# A nanobody against a HicB family antitoxin, swap by swap

The target is a bacterial antitoxin of the HicB family: MNTLTYKGYQGRFDYDSEADIFHGEILHLNDVVTFQGRSIDELKQALADSVEDYLELCAEVGKEPEKPFSGRFNLRISPALHQQIAKKAADAGVSINYWISDTLAHAIQ

The starting binder is a nanobody: QVQLQESGGGLVQAGGSLRLSCAASGRTLSGYSVGWFRQAPGKEREFVATVQWSFDRTVYADFVKGRFTLSRDNAKNMVYLQMNSLKPEDTAVYYCGATRGNILSRDPIFYLYWGQGTQVTVSS

Backbone model:
């Protein structure tokens, strides 16, 4: 597994035998943002540089940077579980969304 | 500070071919990604294809469906768009644009330098 992370952006990299260099690409974006290096240290710096370049370009042109994860997804659960969650959220005085988010945050600590 | 100039447009019958050229001056394209966009009257500029010069990495719009091919010529500092199996709906002004070399984008907003455009007209 050949990945690196900078400011929440995850880059994967692989060796390119034709160019004799490691090629990297940031995952989960519609635009392709690339970086290259000949060592792990070079790849870490190149990833950081490319992310900063992307963010700077977005700011320059007035476009909101894409984020790797939106924080939104669809969930399907049983009607019985749905009812139990709704009751727990109501008893706690919070929204269902908040109750689930908080519960998941504790589960992955 | 790169300057771009398109050429190769013209009138062609449906099913025909054209090769568009994008010549660069002021700087070499080795530090850039170069894209082709097109604009029909009354429409916004539409992504066609882009290439990361140094690594010959290319992205095409879905409507291209293998009909268009990007290529580059380092010695002449040029990018080409070979357009085959042309259709009337390909009629537009075609522009080349350049952006940072680590970005391959479908969004024209990221392209910092633009040529003046070349007209392609495909008759039925």
């Amino acid at each position: 597994m050949n990945t690196l992370t900078y400011k929440g952006y995850q880059g994967r990299f692989d060796y390119d035998s034709e160019a004799d260099i490691f090629h990297g690409e940031i995952l989960h974006l519609n635009d392709v943002v690339t970086f290259q290096g000949r060592s792990i240290d070079e790849l870490k710096q190149a990833l950081a540089d490319s992310v900063e370049d992307y963010l700077e370009l977005c700011a320059e042109v007035g476009k909101e940077p894409e984020k790797p994860f939106s924080g939104r997804f669809n969930l399907r659960i049983s009607p019985a579980l749905h009812q139990q969650i709704a009751k727990k959220a109501a008893d706690a005085g919070v929204s269902i969304n908040y109750w689930i988010s908080d519960t998941l945050a504790h589960a992955i600590q | 500070q790169v300057q771009l100039q398109e050429s190769g447009g013209g009138l062609v019958q449906a099913g025909g071919s054209l090769r568009l050229s994008c010549a660069a001056s002021g700087r070499t394209l080795s530090g850039y990604s170069v894209g082709w966009f097109r604009q029909a009257p009354g429409k916004e500029r539409e992504f066609v294809a882009t290439v990361q010069w140094s690594f010959d990495r290319t992205v095409y719009a879905d409507f291209v469906k293998g009909r268009f091919t990007l290529s580059r010529d380092n010695a002449k500092n040029m990018v080409y768009l070979q357009m085959n199996s042309l259709k009337p709906e390909d009629t537009a002004v075609y522009y080349c644009g350049a952006t940072r070399g680590n970005i391959l984008s479908r969004d024209p907003i990221f392209y910092l330098y633009w040529g003046q455009g070349t007209q392609v007209t495909v008759s039925s």

The site spans a helical face of the target (S50, D53, Y54, L57, C58, E60, V61), neighboring strands (D16, I21, H23, E25, V33, T34, Q36) and loop residues including D31, V32 and K63. The nanobody's CDR2 meets the strands, while CDR3 runs along target V32 to T34 and across the helix. Numbering is sequential along each chain and follows no antibody scheme.

All structures and effects here come from comparing computed models, and none is measured. Each round alters the incumbent, the best design so far, and is judged against it.

## Round 1: R57K

In the presence of R57K, predicted binding appears unaffected. In CDR2, lysine keeps arginine's salt bridge to target E25 and adds packing on V32, so either positive side chain seems to serve. The incumbent keeps R57.

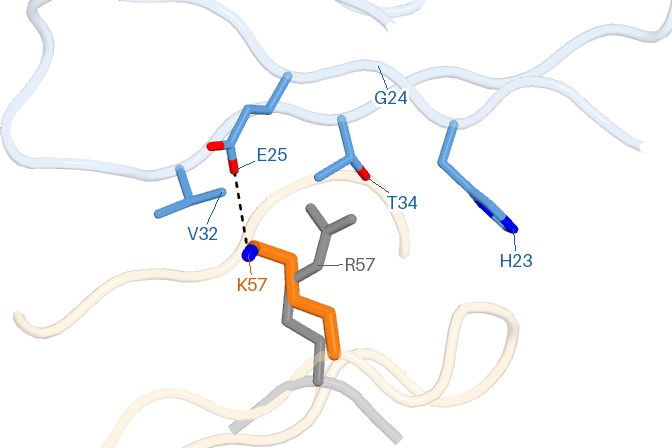
R57K near target H23, E25, V32 and T34, with the old side chain gray, the new one orange and target residues blue. Throughout, dashed lines are the polar contacts of just the one model drawn; a bond that most other predictions lack is treated as absent in the text.

## Round 2: I109L

With I109L in CDR3, the nanobody is predicted to bind much like the incumbent. Isoleucine rests against target V61 and K63, whereas leucine keeps only V61. The K63 packing appears dispensable, and the swap is not adopted.

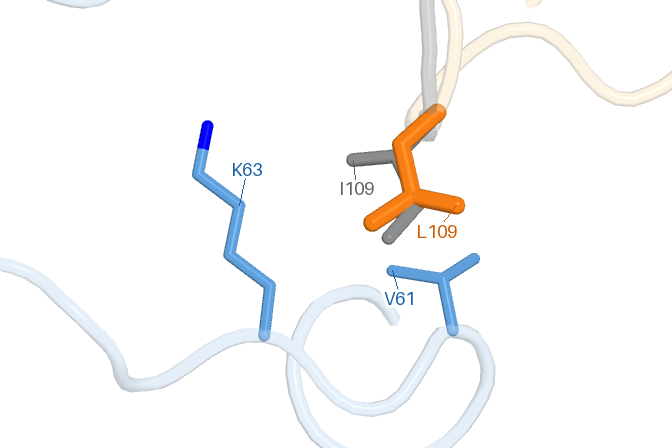
I109L beside target V61 and K63.

## Round 3: S105T

Carrying S105T, the binder is essentially unchanged in modelled binding. Threonine preserves this CDR3 serine's hydrogen bond to target D31, and its extra methyl group adds packing there without evident benefit. S105 stays.

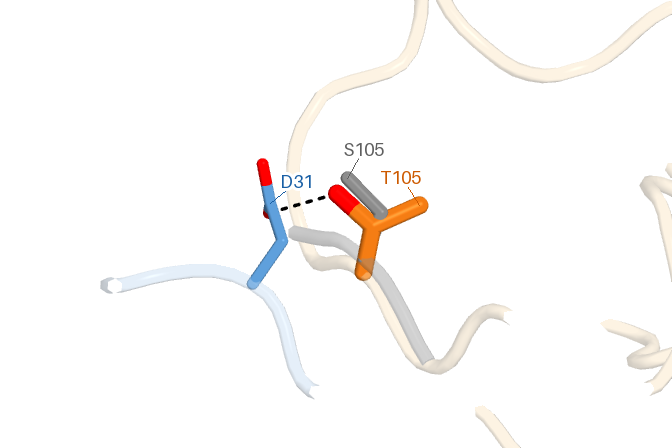
S105T beside target D31.

## Round 4: I103L

After I103L, the model suggests tighter binding. This CDR3 side chain trades packing on target V33 and Y54 for packing on D31, and binder R100 loses its salt bridge to E56. These contacts do not explain the gain, though leucine's different branching may suit the loop. I103L enters the incumbent.

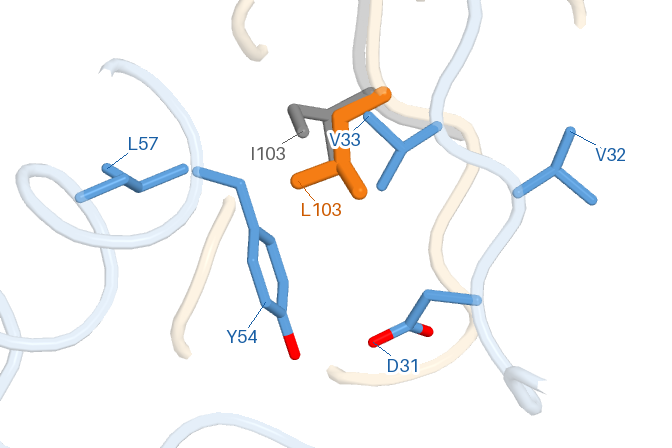
I103L among target D31, V32, V33, Y54 and L57.

## Round 5: F55Q

The computed verdict on F55Q is neutral for binding. The CDR2 phenylalanine lies against target H23 and Q36, while glutamine only grazes H23 and T34. Losing the ring costs little, suggesting that its packing contributes modestly. The incumbent retains F55.

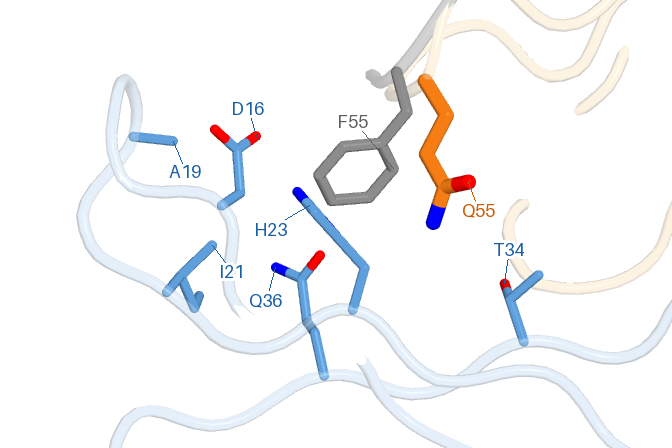
F55Q near target D16, I21, H23, T34 and Q36.

## Round 6: N102K, L103Y, L104V, S105T

With N102K, L103Y, L104V and S105T present, predicted binding appears diminished. CDR3 keeps its backbone hydrogen bonds to target V32 and T34, but K102 loses asparagine's hydrogen bond to S50. Y103 reaches across V33, D53, Y54 and L57, while binder Q52 and F110 lose packing on T34 and V61. The bulkier residues may unsettle their neighbors, but no single swap can be blamed. The set is dropped.

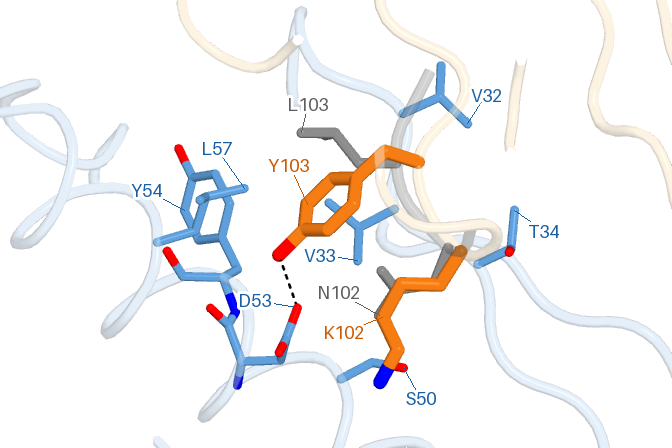
N102K and L103Y against target V33, T34, S50, D53, Y54 and L57.

## Round 7: F55Y

As for F55Y, the nanobody is predicted to bind far more tightly. The ring stays on target H23, gives up Q36, and now packs against D16 and hydrogen-bonds to it. Tyrosine's hydroxyl suits a carboxylate partner, and that bond, made by neither phenylalanine nor glutamine, probably explains the gain. Y55 joins L103 in the incumbent.

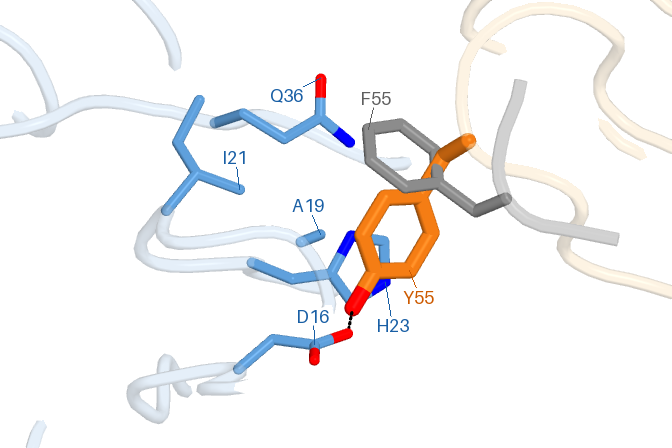
F55Y near target D16, A19, I21, H23 and Q36.

## Round 8: R57K, R100Y, D107N, F110Y

Carrying R57K, R100Y, D107N and F110Y, the binder is severely impaired in modelled binding. K57 still pairs with target E25, but Y100 replaces salt bridges to D53 and E60 with a hydrogen bond to E60. N107 forfeits the salt bridge to K63, and Y110 loses contact with C58. Lost charge pairing is a plausible cause, although the effects cannot be separated. The incumbent stands.

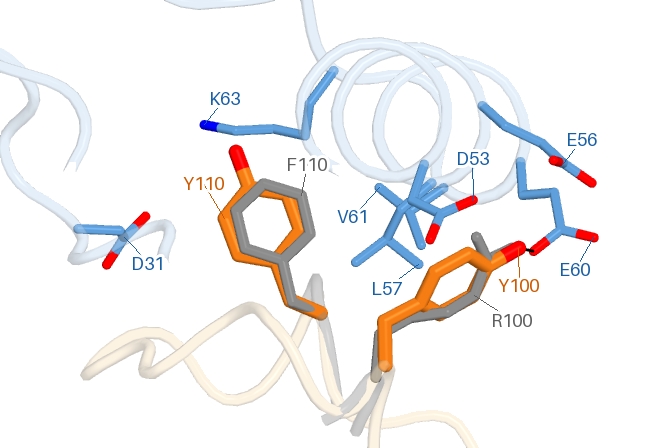
R100Y and F110Y near target D53, L57, E60, V61 and K63.

## Round 9: N102Y, L103E, S105I, D107G

After N102Y, L103E, S105I and D107G, binding is expected to be much weaker. The model cannot place the nanobody reliably, so we can reason only from the old contacts. These swaps remove the side chains bonding to target S50, D31 and K63, and put a charge where leucine now packs on Y54. Any could contribute, and none is kept.

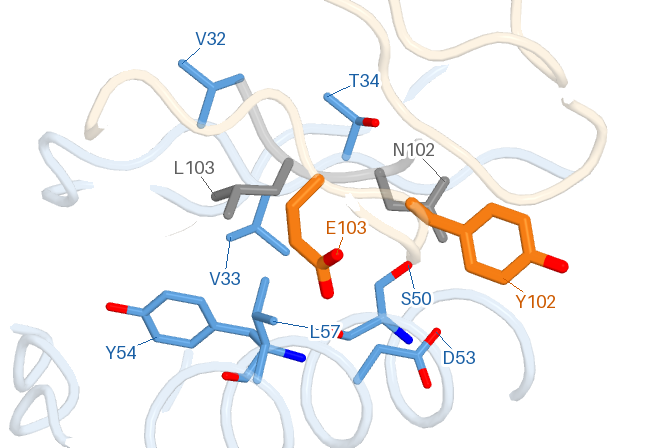
N102Y and L103E with target V33, T34, S50, D53 and Y54.

## Round 10: I109V

I109V comes out as neutral for predicted binding. Valine reaches target V61 just as isoleucine does, so a smaller aliphatic side chain seems sufficient. The incumbent is unchanged.

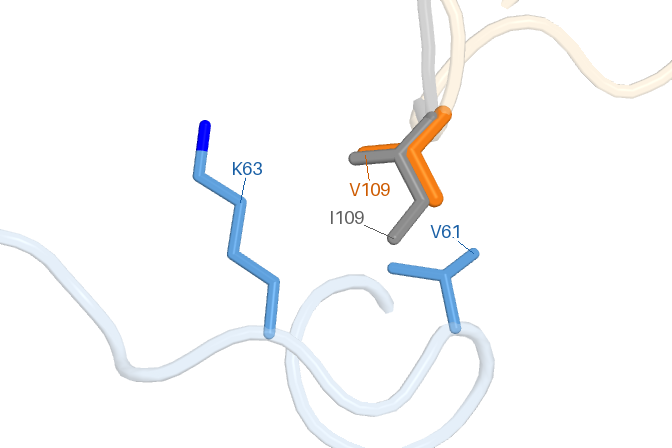
I109V next to target V61 and K63.

## Round 11: T99I, G101I, N102L, I109V

In the presence of T99I, G101I, N102L and I109V, modelled binding appears enhanced. Where glycine merely brushed target T34, I101 packs on D53, Y54 and L57 of the helix. L102 gives up the S50 hydrogen bond but packs on T34 and keeps the backbone bond to it. Position 99 still only skims L57, and V109 stays on V61.

Binder R100 lets go of D53 and L57, retaining its salt bridge to E60. New hydrophobic burial may outweigh the lost polar contacts, though this round cannot apportion credit. All four swaps enter the incumbent.

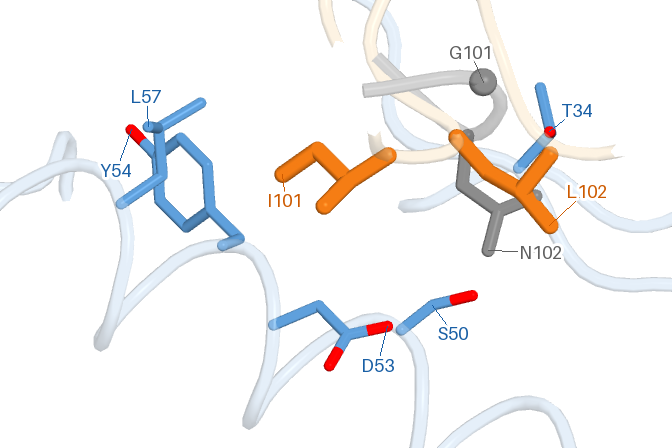
G101I and N102L against target T34, S50, D53, Y54 and L57.

## Round 12: L104H

With L104H, the nanobody is predicted to bind far more loosely, and no dependable arrangement of the complex emerges. Leucine packs on target V32 while their backbones hydrogen-bond. A more polar, rigid imidazole probably fits that valine poorly and may disturb the backbone pairing too. L104 stays.

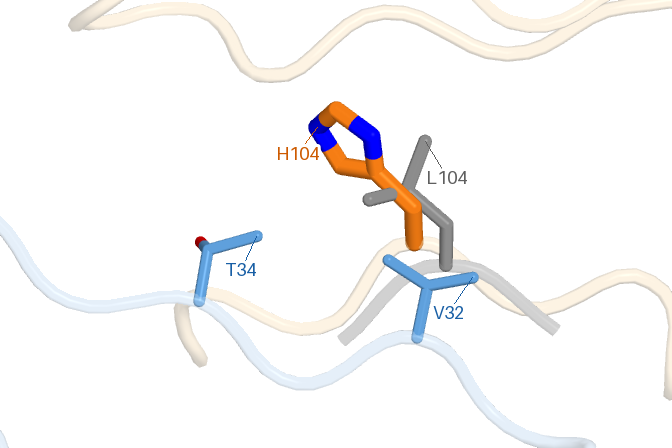
L104H beside target V32 and T34.

## Round 13: Y55H, R57K, V109R, F110L

Carrying Y55H, R57K, V109R and F110L, the binder is greatly impaired in predicted binding, and its placement is uncertain. The set removes the hydroxyl that bonds to target D16, shrinks the side chain covering L57, C58, V61 and K63, and brings a positive charge near K63. R57K was harmless alone, so suspicion falls on the other swaps, without singling one out. The incumbent remains.

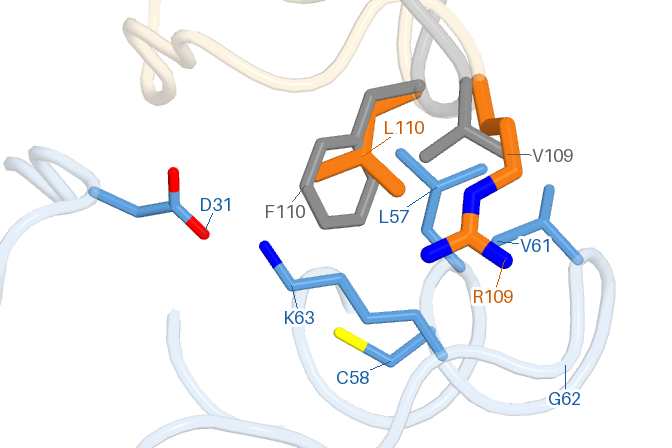
V109R and F110L near target L57, C58, V61 and K63.

## Round 14: I99G, R100N, L104H, R106Y

After I99G, R100N, L104H and R106Y, binding is likely much looser in the model, and the nanobody sits differently. N100 bonds to target T34 in place of arginine's pairing with E60, while H104 leaves V32 and just grazes D53. G99 and Y106 make no lasting contact. L104H was damaging alone and could account for this, so we learn little about the others. All are discarded.

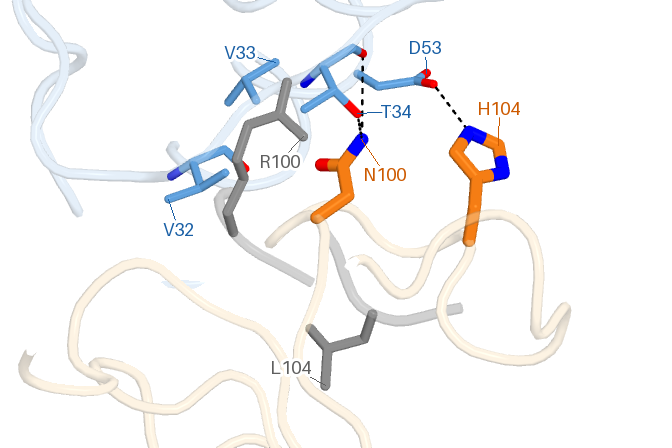
R100N and L104H near target V32, V33, T34 and D53, with the old binder laid onto the new pose.

## Round 15: Q52Y

The computed verdict on Q52Y is destabilizing for binding. In CDR2, tyrosine keeps glutamine's hydrogen bond and packing with target T34 and adds bonds to the backbone of V32 and T34. However, binder L102 loses both its backbone bond and its packing with T34. The ring seems to win its contacts by displacing CDR3, so Q52 stays.

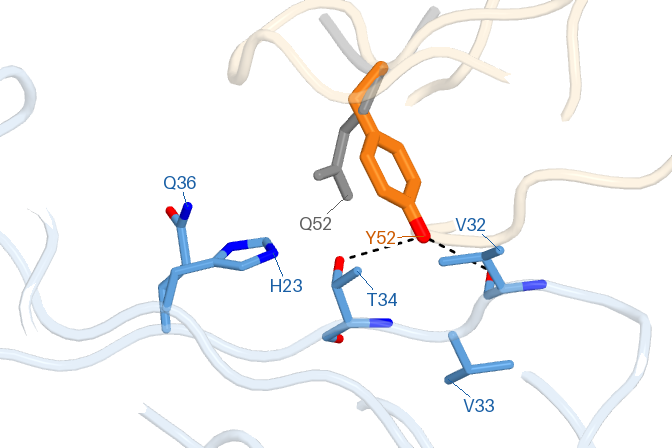
Q52Y near target H23, V32, V33, T34 and Q36.

## Round 16: V109P

In the presence of V109P, predicted binding appears unaffected. Proline packs on target K63 instead of V61, and binder D107 also gains packing on K63. The loop apparently accepts proline's backbone constraint and can spare this V61 contact. The incumbent keeps valine.

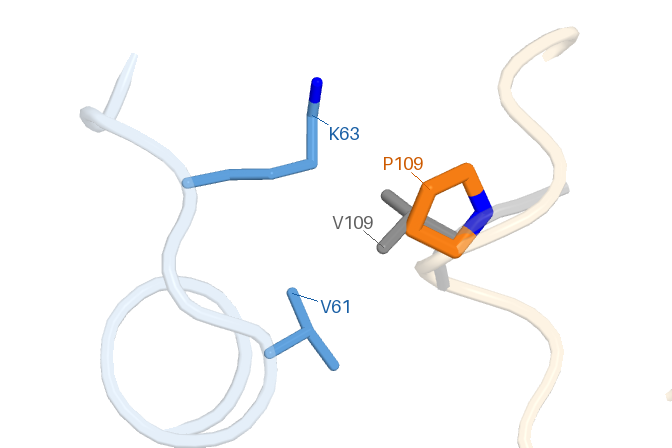
V109P beside target V61 and K63.

## Round 17: V109F

As for V109F, the nanobody is predicted to bind more loosely. Despite its size, phenylalanine makes only glancing contact with target V61 and K63, and binder Q52 loses packing on T34. Since proline also gave up V61 without penalty, poor accommodation of the large ring is the likelier cause. The swap is not taken.

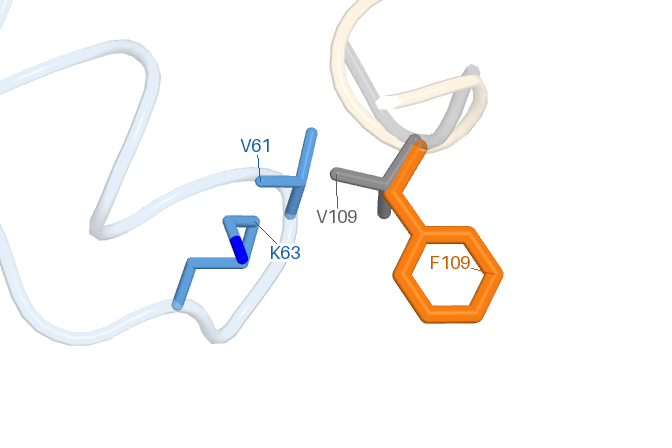
V109F alongside target V61 and K63.

## Round 18: F110E

Carrying F110E, the binder is sharply impaired in modelled binding, with no trustworthy docking position. This CDR3 phenylalanine covers target L57, C58, V61 and K63, a largely nonpolar patch. Glutamate would lose that cover and be costly to bury, and the nearby lysine evidently does not compensate. F110 stays.

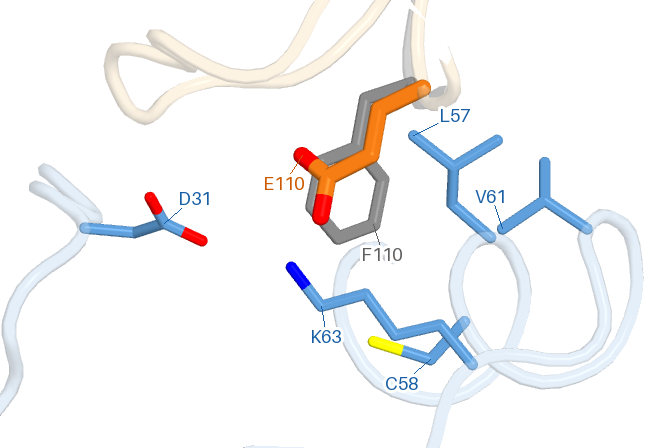
F110E near target D31, L57, C58, V61 and K63, with the variant laid onto the earlier design's pose.

## Round 19: I101G

After I101G, binding is expected to be far weaker. Returning to glycine removes the packing on target D53, Y54 and L57. Binder Y55 also loses D16, and R100 its salt bridge to E60, suggesting that isoleucine steadies the wider interface. Glycine served in the earlier loop, but alongside the other round 11 swaps the design appears to depend on I101, which is retained.

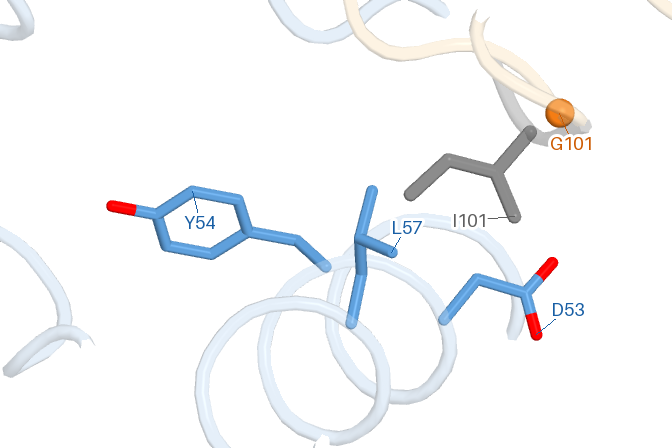
I101G opposite target D53, Y54 and L57.

## What this target wants from a binder

The best design overall is the round 11 incumbent, carrying F55Y, T99I, G101I, N102L, I103L and I109V. It has a confidently modelled interface and is predicted to bind far better than the starting nanobody.

Its sequence is: QVQLQESGGGLVQAGGSLRLSCAASGRTLSGYSVGWFRQAPGKEREFVATVQWSYDRTVYADFVKGRFTLSRDNAKNMVYLQMNSLKPEDTAVYYCGAIRILLLSRDPVFYLYWGQGTQVTVSS

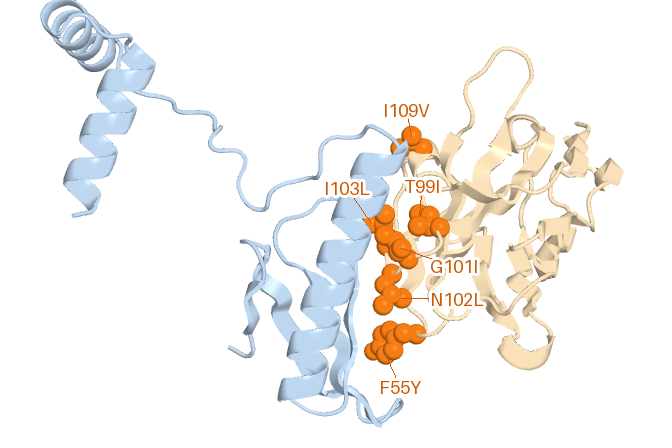
The final complex, with the target pale blue, the binder pale orange and side chains that differ from the start as orange spheres.

The predictions favor a hydrophobic CDR3, with I101 on the target helix at Y54 and L57, F110 over L57, C58 and V61, and L104 on V32. Leucine is preferred to isoleucine at binder position 103, for reasons the contacts leave unclear. The backbones of binder residues 102 and 104 should stay paired with target T34 and V32.

Around that core, the models favor tyrosine at binder position 55 to reach target D16. Position 57 pairs with E25 through either arginine or lysine, and position 105 bonds to D31 through either serine or threonine. The salt bridges from binder R100 to E60 and from D107 to K63 look worth keeping, though neither residue was changed alone. Position 109 accepts aliphatic residues or proline.

The predictions argue against glutamate at binder position 110, histidine at 104, glycine at 101 in the final loop, phenylalanine at 109 and tyrosine at 52. Added bulk appears useful where it covers open target surface, and costly where it disturbs CDR3's pairing with the target strand.